Redesigning a minibinder against an adaptin-like domain

A tyrosine on a helix, flanked by leucines and bordered by charged residues, marks this site on the target, a clathrin/coatomer adaptor adaptin-like N-terminal domain-containing protein.

Target sequence: MQTDNVELKKLVYLYLMNYAKSQPDLAIMAVNTFVKDCEDTNPLIRALAVRTMGCIRVEKITEYLCEPLRKCMKDEDPYVRKTAAVCVAKLHDMNPKLVEEQGISWFG

Starting 90-residue minibinder: NEEFKRILRRLVYLAERREGIAEGFRKVGQLAGLANSGAVRFSDSQYRQLEALWDEYLPRHEAAMDRGDEELMNRIMVEYMKRFLAIAEQ

In silico complex, binder last:
Amino acid sequence: MQTDNVELKKLVYLYLMNYAKSQPDLAIMAVNTFVKDCEDTNPLIRALAVRTMGCIRVEKITEYLCEPLRKCMKDEDPYVRKTAAVCVAKLHDMNPKLVEEQGISWFG
Amino acid sequence: NEEFKRILRRLVYLAERREGIAEGFRKVGQLAGLANSGAVRFSDSQYRQLEALWDEYLPRHEAAMDRGDEELMNRIMVEYMKRFLAIAEQ
């Protein structure tokens, strides 16, 4: 059942949020989890992944998250699209130069 | 659910002591696998409690993260995990 995936995923994401900044090489190994969850059939899981990406403030990881964020900005579910827009805004506030460079790439 | 609870208990132990980060990442990977398999299931009451728990803790964690307060971030995570486990054991 998809609800089980969401609750356990919250544990996974909270751990990653704590350790991603101090352990970027280990956190990069978990990027596949974010990518896969952004493509999950359950929009609640997609929204959780996107929300979590907006909470992770690690420049080294942001490069790998651009494609998942672009996909979620165009998601069929309006809540996922709204969540993705908030995530991009949060990342822009943290590092405007990096997001603007990636933003150009997203439209190109 | 017994494998999930065993994994979470270990993760709490490691996190409280701020030890075994590599082992912690492996345990998190096991949780992700269990989440993807659908093997773990809770009652409707447990799901409601877990949803409320996340809503309570995420804003506090985000605030700590915005301040760079890593000690508080760790305490919030450990508290969330312990309460998660208590709900799972109902």

All structures and binding outcomes here are computed, not measured. Each mutant is built on and compared with the baseline, the best design so far, and its changes carry forward only where stated.

What do Phe4Met and His61Phe do?

Prediction: Modelled affinity is about the same. In helix 3, Phe61 still touches target Leu14, Met17 and Asn18, but loses histidine's hydrogen bond to Asn18, which may therefore be dispensable. In helix 1, Met4 keeps target Leu8 and releases target Leu11.

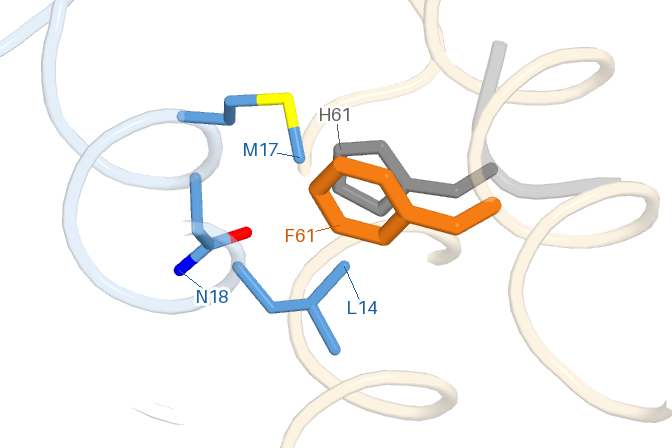
His61Phe beside target Leu14, Met17 and Asn18, with the old side chain gray, the new one orange and target residues blue. Here and below, any dashes link polar atoms that lie close in one sampled model; the text counts only contacts that most of the models share.

What about Phe25Pro with Tyr47Phe?

Prediction: This is a better predicted binder, and both changes carry forward. In helix 2, Phe25 lies against target Tyr15, Leu16, Tyr19, Gln23 and Leu26, whereas proline reaches only Leu26. In helix 3, Phe47 loses tyrosine's hydrogen bonding to target Asp4 but stays against Thr3 and Glu7. These losses do not explain the gain, and neither change is isolated.

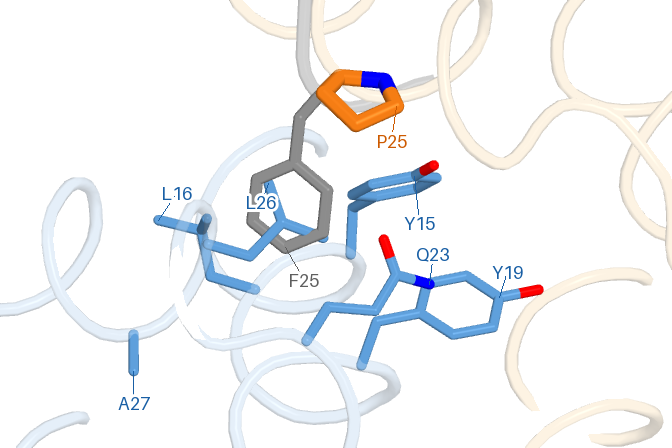
Phe25Pro with target Tyr15, Tyr19, Gln23 and Leu26.

How do Asn36Arg and Leu50Arg fare?

Prediction: Expected binding holds steady. Arg36 gives up a hydrogen bond to target Lys9 and sits near both target Asp4 and Lys36, where attraction and repulsion may cancel. Arg50, like leucine, rests against target Glu7.

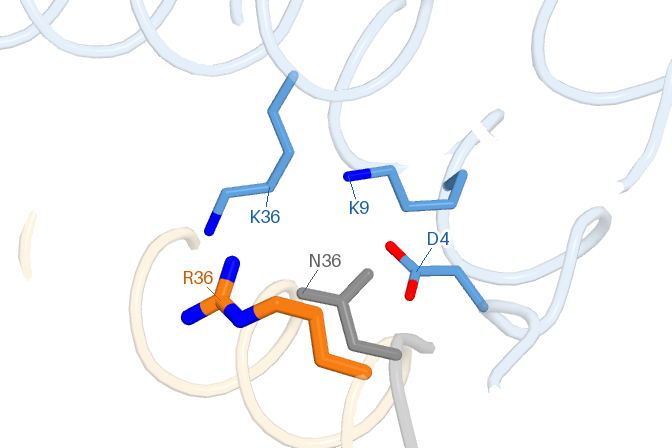
Asn36Arg with target Asp4, Lys9 and Lys36.

What follows from Gly20Asp and Leu31Thr?

Prediction: Predicted affinity decreases. Loop residue Gly20 grazes target Tyr15, while aspartate finds no lasting partner. In helix 2, position 31 shifts from target Leu11 to target Leu8 and Val12. Small, polar threonine may suit this hydrophobic patch poorly, though losing glycine's flexibility could also matter.

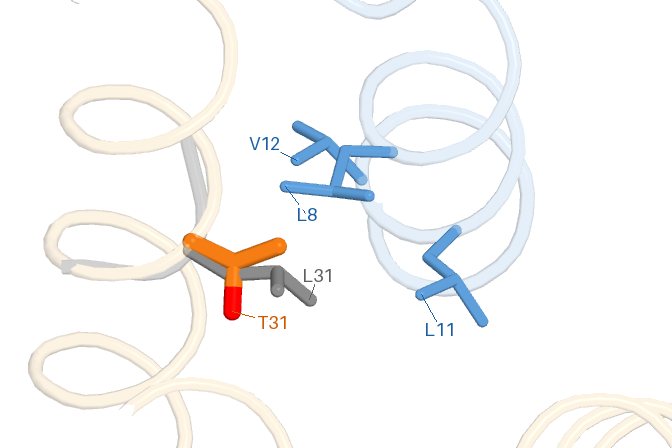
Leu31Thr with target Leu8, Leu11 and Val12.

What happens with Tyr13Arg and Leu58Ala?

Prediction: Computed affinity is essentially unchanged. Position 13 has no stable target contact either way. Ala58 loses leucine's contacts with target Met17, Arg51 and Cys55, suggesting that they contribute little.

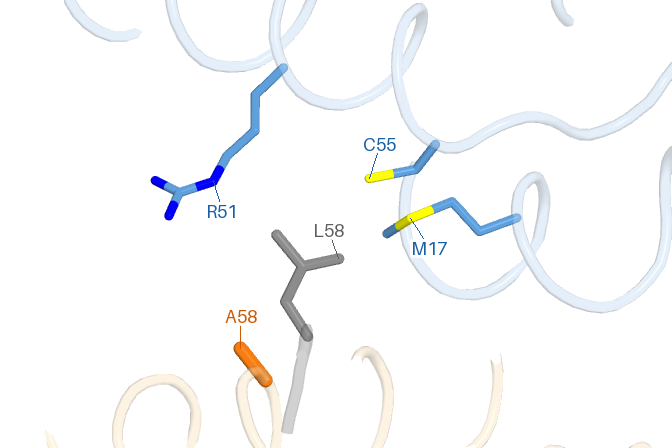
Leu58Ala with target Met17, Arg51 and Cys55.

How does a mutant with Phe4Leu and Gly24Ala compare?

Prediction: It is a poorer predicted binder. Position 4 trades a glancing contact with target Leu11 for contact with target Leu8, and Ala24 meets target Tyr15 more fully than glycine does. Elsewhere, binder Leu58 and His61 lose contacts while others form, leaving the cause unclear.

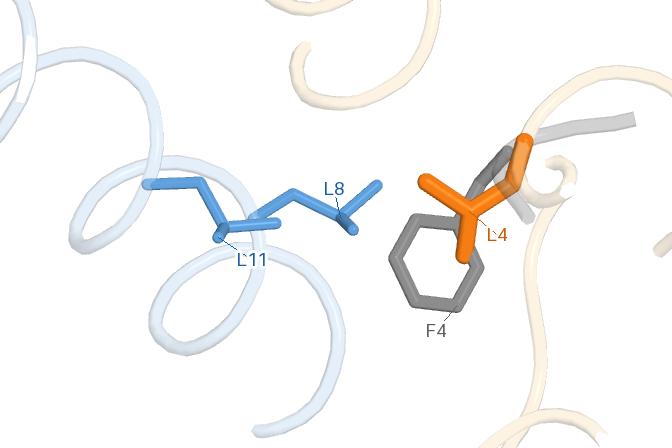
Phe4Leu with target Leu8 and Leu11.

What do Leu31Pro and Glu51Gln do?

Prediction: They are predicted to impair binding severely. Pro31 loses target Leu11, and its helix neighbours Pro25 and Val28 lose target Leu26, Val12 and Tyr15. Proline lacks a backbone amide hydrogen and probably distorts helix 2 here, outweighing any benefit from Gln51 removing a negative charge near target Glu7.

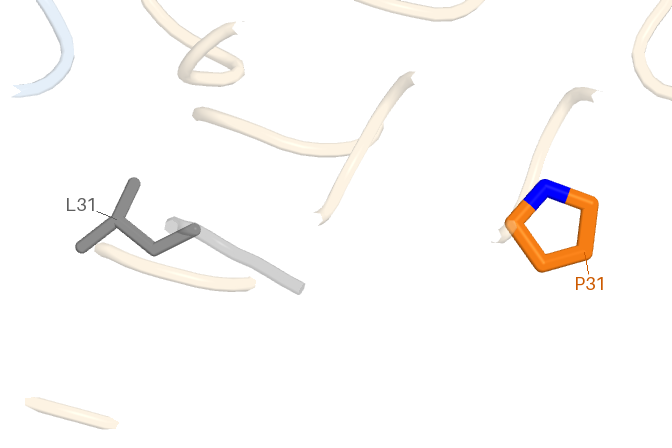
Leu31Pro, with the old binder laid onto the new pose and no target residue close enough to draw.

What about Ala32Asn with Met81Tyr?

Prediction: Predicted affinity increases, and both changes join the baseline. Asn32 keeps alanine's contact with target Val12, reaches Met29 and hydrogen-bonds to Lys9. In helix 4, position 81 moves from target Tyr15 to target Leu11, lying against it and hydrogen-bonding to its backbone. Both new residues combine surface contact with a polar bond, so either could be responsible.

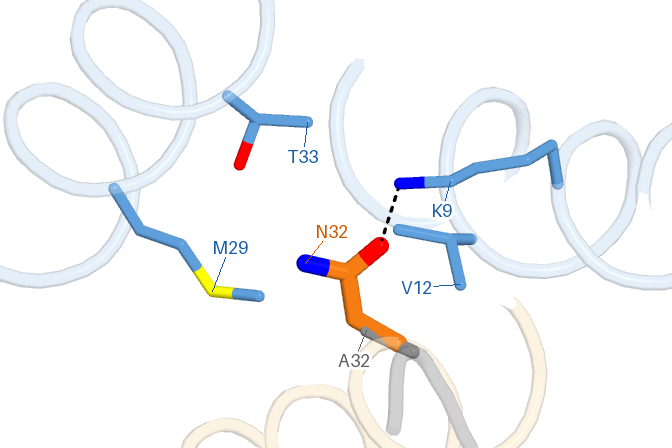
Ala32Asn with target Lys9, Val12, Met29 and Thr33.

How do Arg41Leu and Phe42Leu fare?

Prediction: Modelled binding stays level. In this loop, Leu41 replaces a faint contact with a backbone hydrogen bond to target Asp4. Leu42 keeps its own backbone bond to Asp4 while exchanging target Leu8 for Glu7. Bonding through the backbone may explain the tolerance for different side chains.

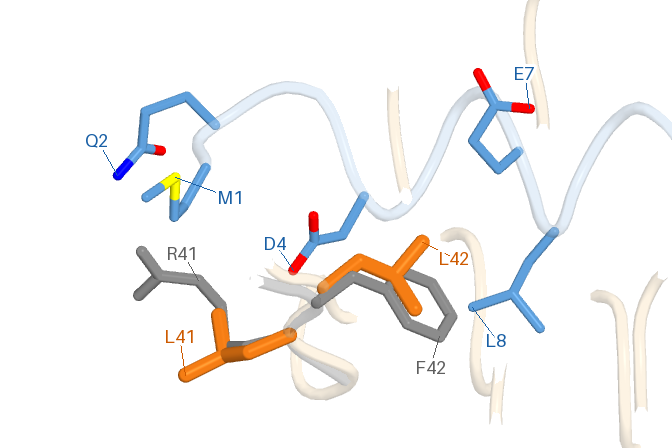
Arg41Leu and Phe42Leu with target Asp4, Glu7 and Leu8.

What follows from Val40Tyr and Leu50Phe?

Prediction: This is a comparable predicted binder. Position 40 still touches target Leu8, and position 50 target Glu7. The larger rings find no new partners.

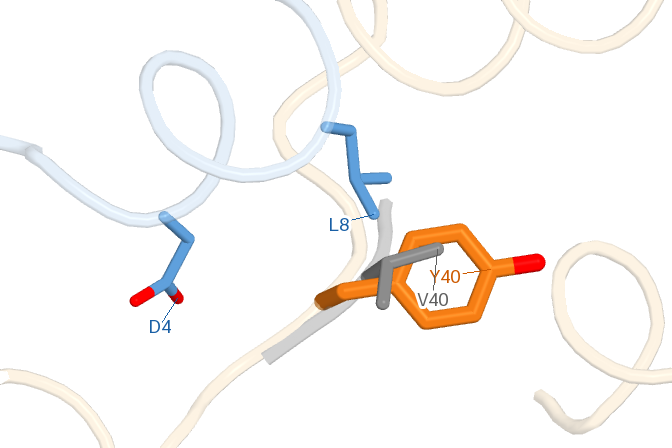
Val40Tyr with target Asp4 and Leu8.

What happens with binder changes Leu11Phe and Met65Ser?

Prediction: The pair is predicted to impair binding. Phe11 retains leucine's contact with target Tyr15. In helix 3, Met65 lies against target Met17 and Cys55, whereas short, polar serine only brushes Cys55 and Arg57. Lost hydrophobic contact is a plausible cause, though Phe11 may contribute.

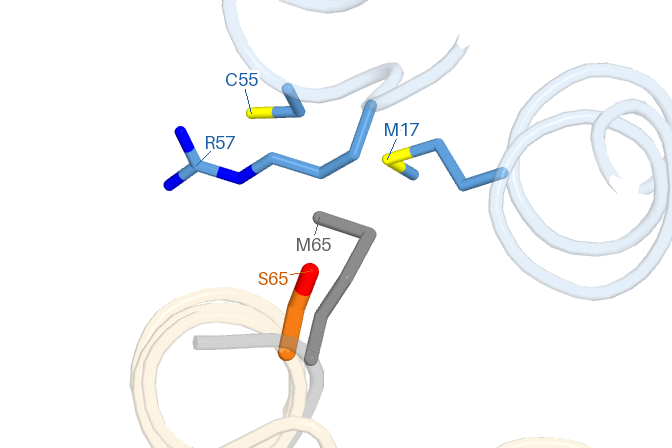
Met65Ser with target Met17, Cys55 and Arg57.

What do Arg41Gln and Phe84Tyr do?

Prediction: Expected affinity is much the same. Gln41, like arginine, only skims target Asp4. In helix 4, Tyr84 keeps target Glu7 and Leu11 and adds a hydrogen bond to the Glu7 backbone, but loses target Leu8, perhaps an even trade.

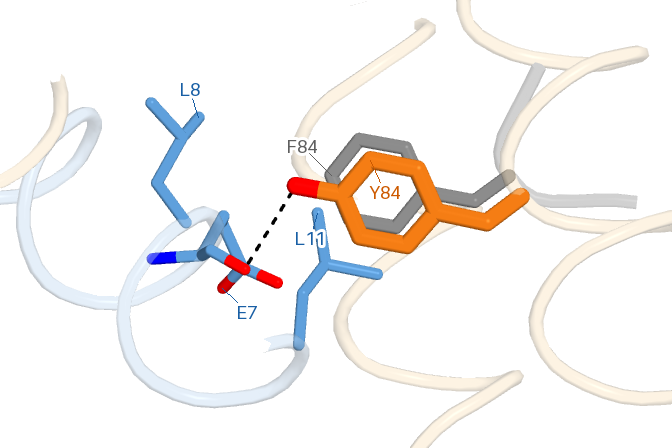
Phe84Tyr with target Glu7, Leu8 and Leu11.

How does a mutant with Leu50Lys and Met73Thr compare?

Prediction: It is predicted to bind about as well. Lys50 stays against target Glu7 without forming a salt bridge. Thr73 loses methionine's close fit against target Asn18 but keeps the backbone hydrogen bond to it, which needs no particular side chain.

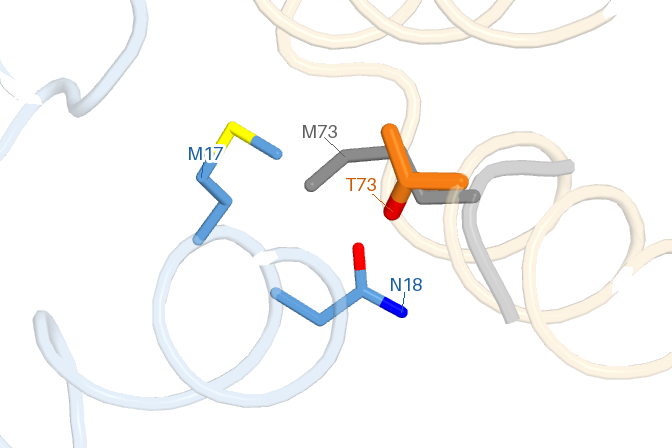
Met73Thr with target Met17 and Asn18.

What about Pro25Leu with Tyr81Ile?

Prediction: Predicted affinity decreases. Leu25 keeps target Leu26 and adds target Met29, which binder Val28 and Asn32 release. Ile81, shorter and without a hydroxyl, loses the hydrogen bond to target Leu11 and hardly reaches that residue. This suggests that Tyr81 matters, without isolating it.

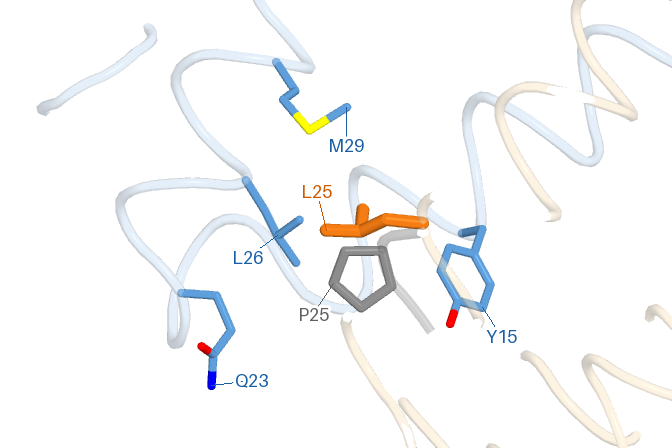
Pro25Leu with target Tyr15, Gln23, Leu26 and Met29.

How do Gly29Met and Tyr80Met fare?

Prediction: Computed affinity stays about level. The binder's new Met29 settles against the target's Met29, which glycine scarcely reaches. Met80 keeps target Leu14 but loses target Leu11, which binder Trp54 picks up. Hydrophobic contact seems merely redistributed.

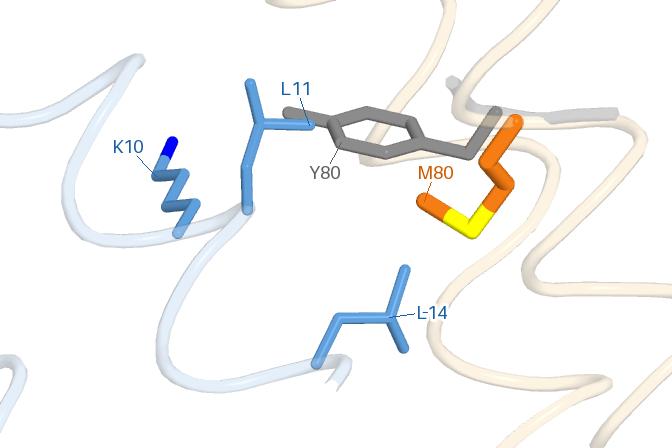
Tyr80Met with target Lys10, Leu11 and Leu14.

What follows from Phe4Ser and Glu62Pro?

Prediction: The result is a poorer predicted binder. Ser4 loses the ring's contact with target Leu8. Pro62 keeps target Cys55 and adds Arg57, but nearby binder Met65 loses target Met17. Reduced hydrophobic cover or proline strain in helix 3 could be the cause.

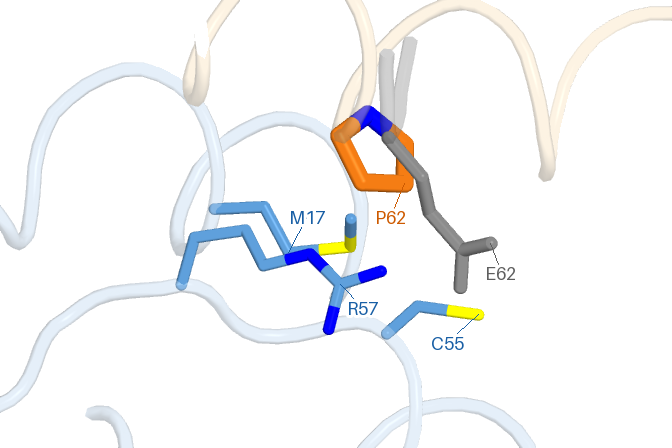
Glu62Pro with target Met17, Cys55 and Arg57, the old binder laid onto the new pose.

What happens with Asn32Ala and Leu58Phe?

Prediction: Modelled binding is little altered. Ala32 keeps target Val12 but loses Met29 and the hydrogen bond to Lys9. The larger Phe58 extends from target Arg51 to Met17 and Cys55. Either these effects offset each other or Asn32 contributes little.

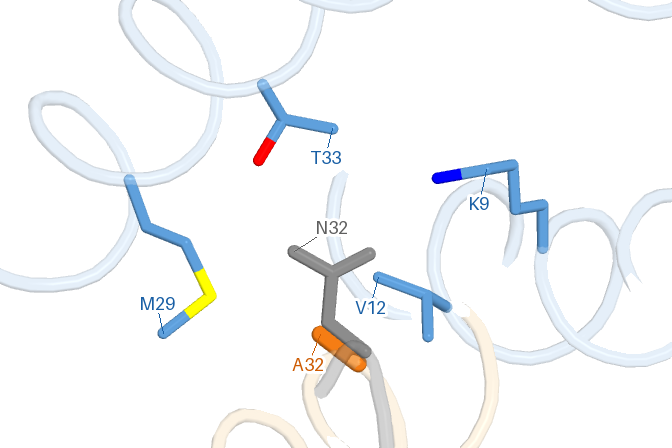
Asn32Ala with target Lys9, Val12, Met29 and Thr33.

The best design overall carries Phe25Pro, Ala32Asn, Tyr47Phe and Met81Tyr. It is a far better predicted binder than the start, with a confidently modelled interface.

Final sequence: NEEFKRILRRLVYLAERREGIAEGPRKVGQLNGLANSGAVRFSDSQFRQLEALWDEYLPRHEAAMDRGDEELMNRIMVEYYKRFLAIAEQ

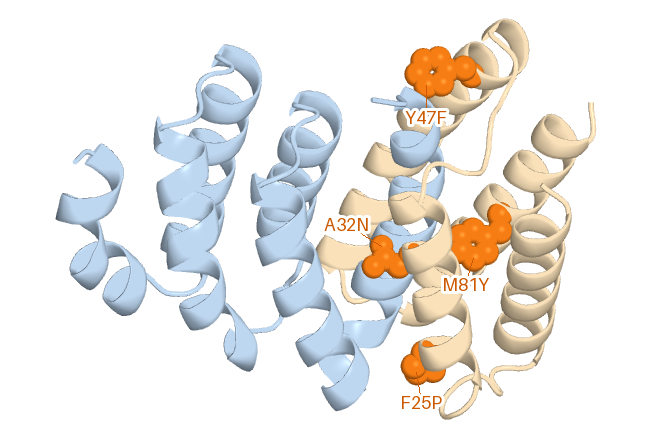
The final complex, with the target pale blue, the binder pale orange and side chains that differ from the start as orange spheres.

The predictions favor hydrophobic cover over target Leu8, Leu11, Val12, Leu14 and Tyr15. The binder supplies it through aliphatic Leu8, Leu11, Val28, Leu31 and Met77 and aromatic Phe4, Tyr80, Tyr81 and Phe84, with Tyr81 also hydrogen-bonding to the target backbone. They also appear to favor a long nonpolar side chain at binder position 65, and Pro25 together with Phe47. Around this core, binder Asn32 and Asn36 hydrogen-bond to target Lys9, binder His61 to target Asn18, and the binder's loop backbone to target Asp4, while binder Asp66 forms a salt bridge with target Arg57.

Binder positions 41, 50 and 58 accept varied side chains. With the caution that every change is tested in a pair, the predictions argue against small polar residues at 4, 31 and 65, isoleucine at 81, and proline at 62 or, above all, at 31.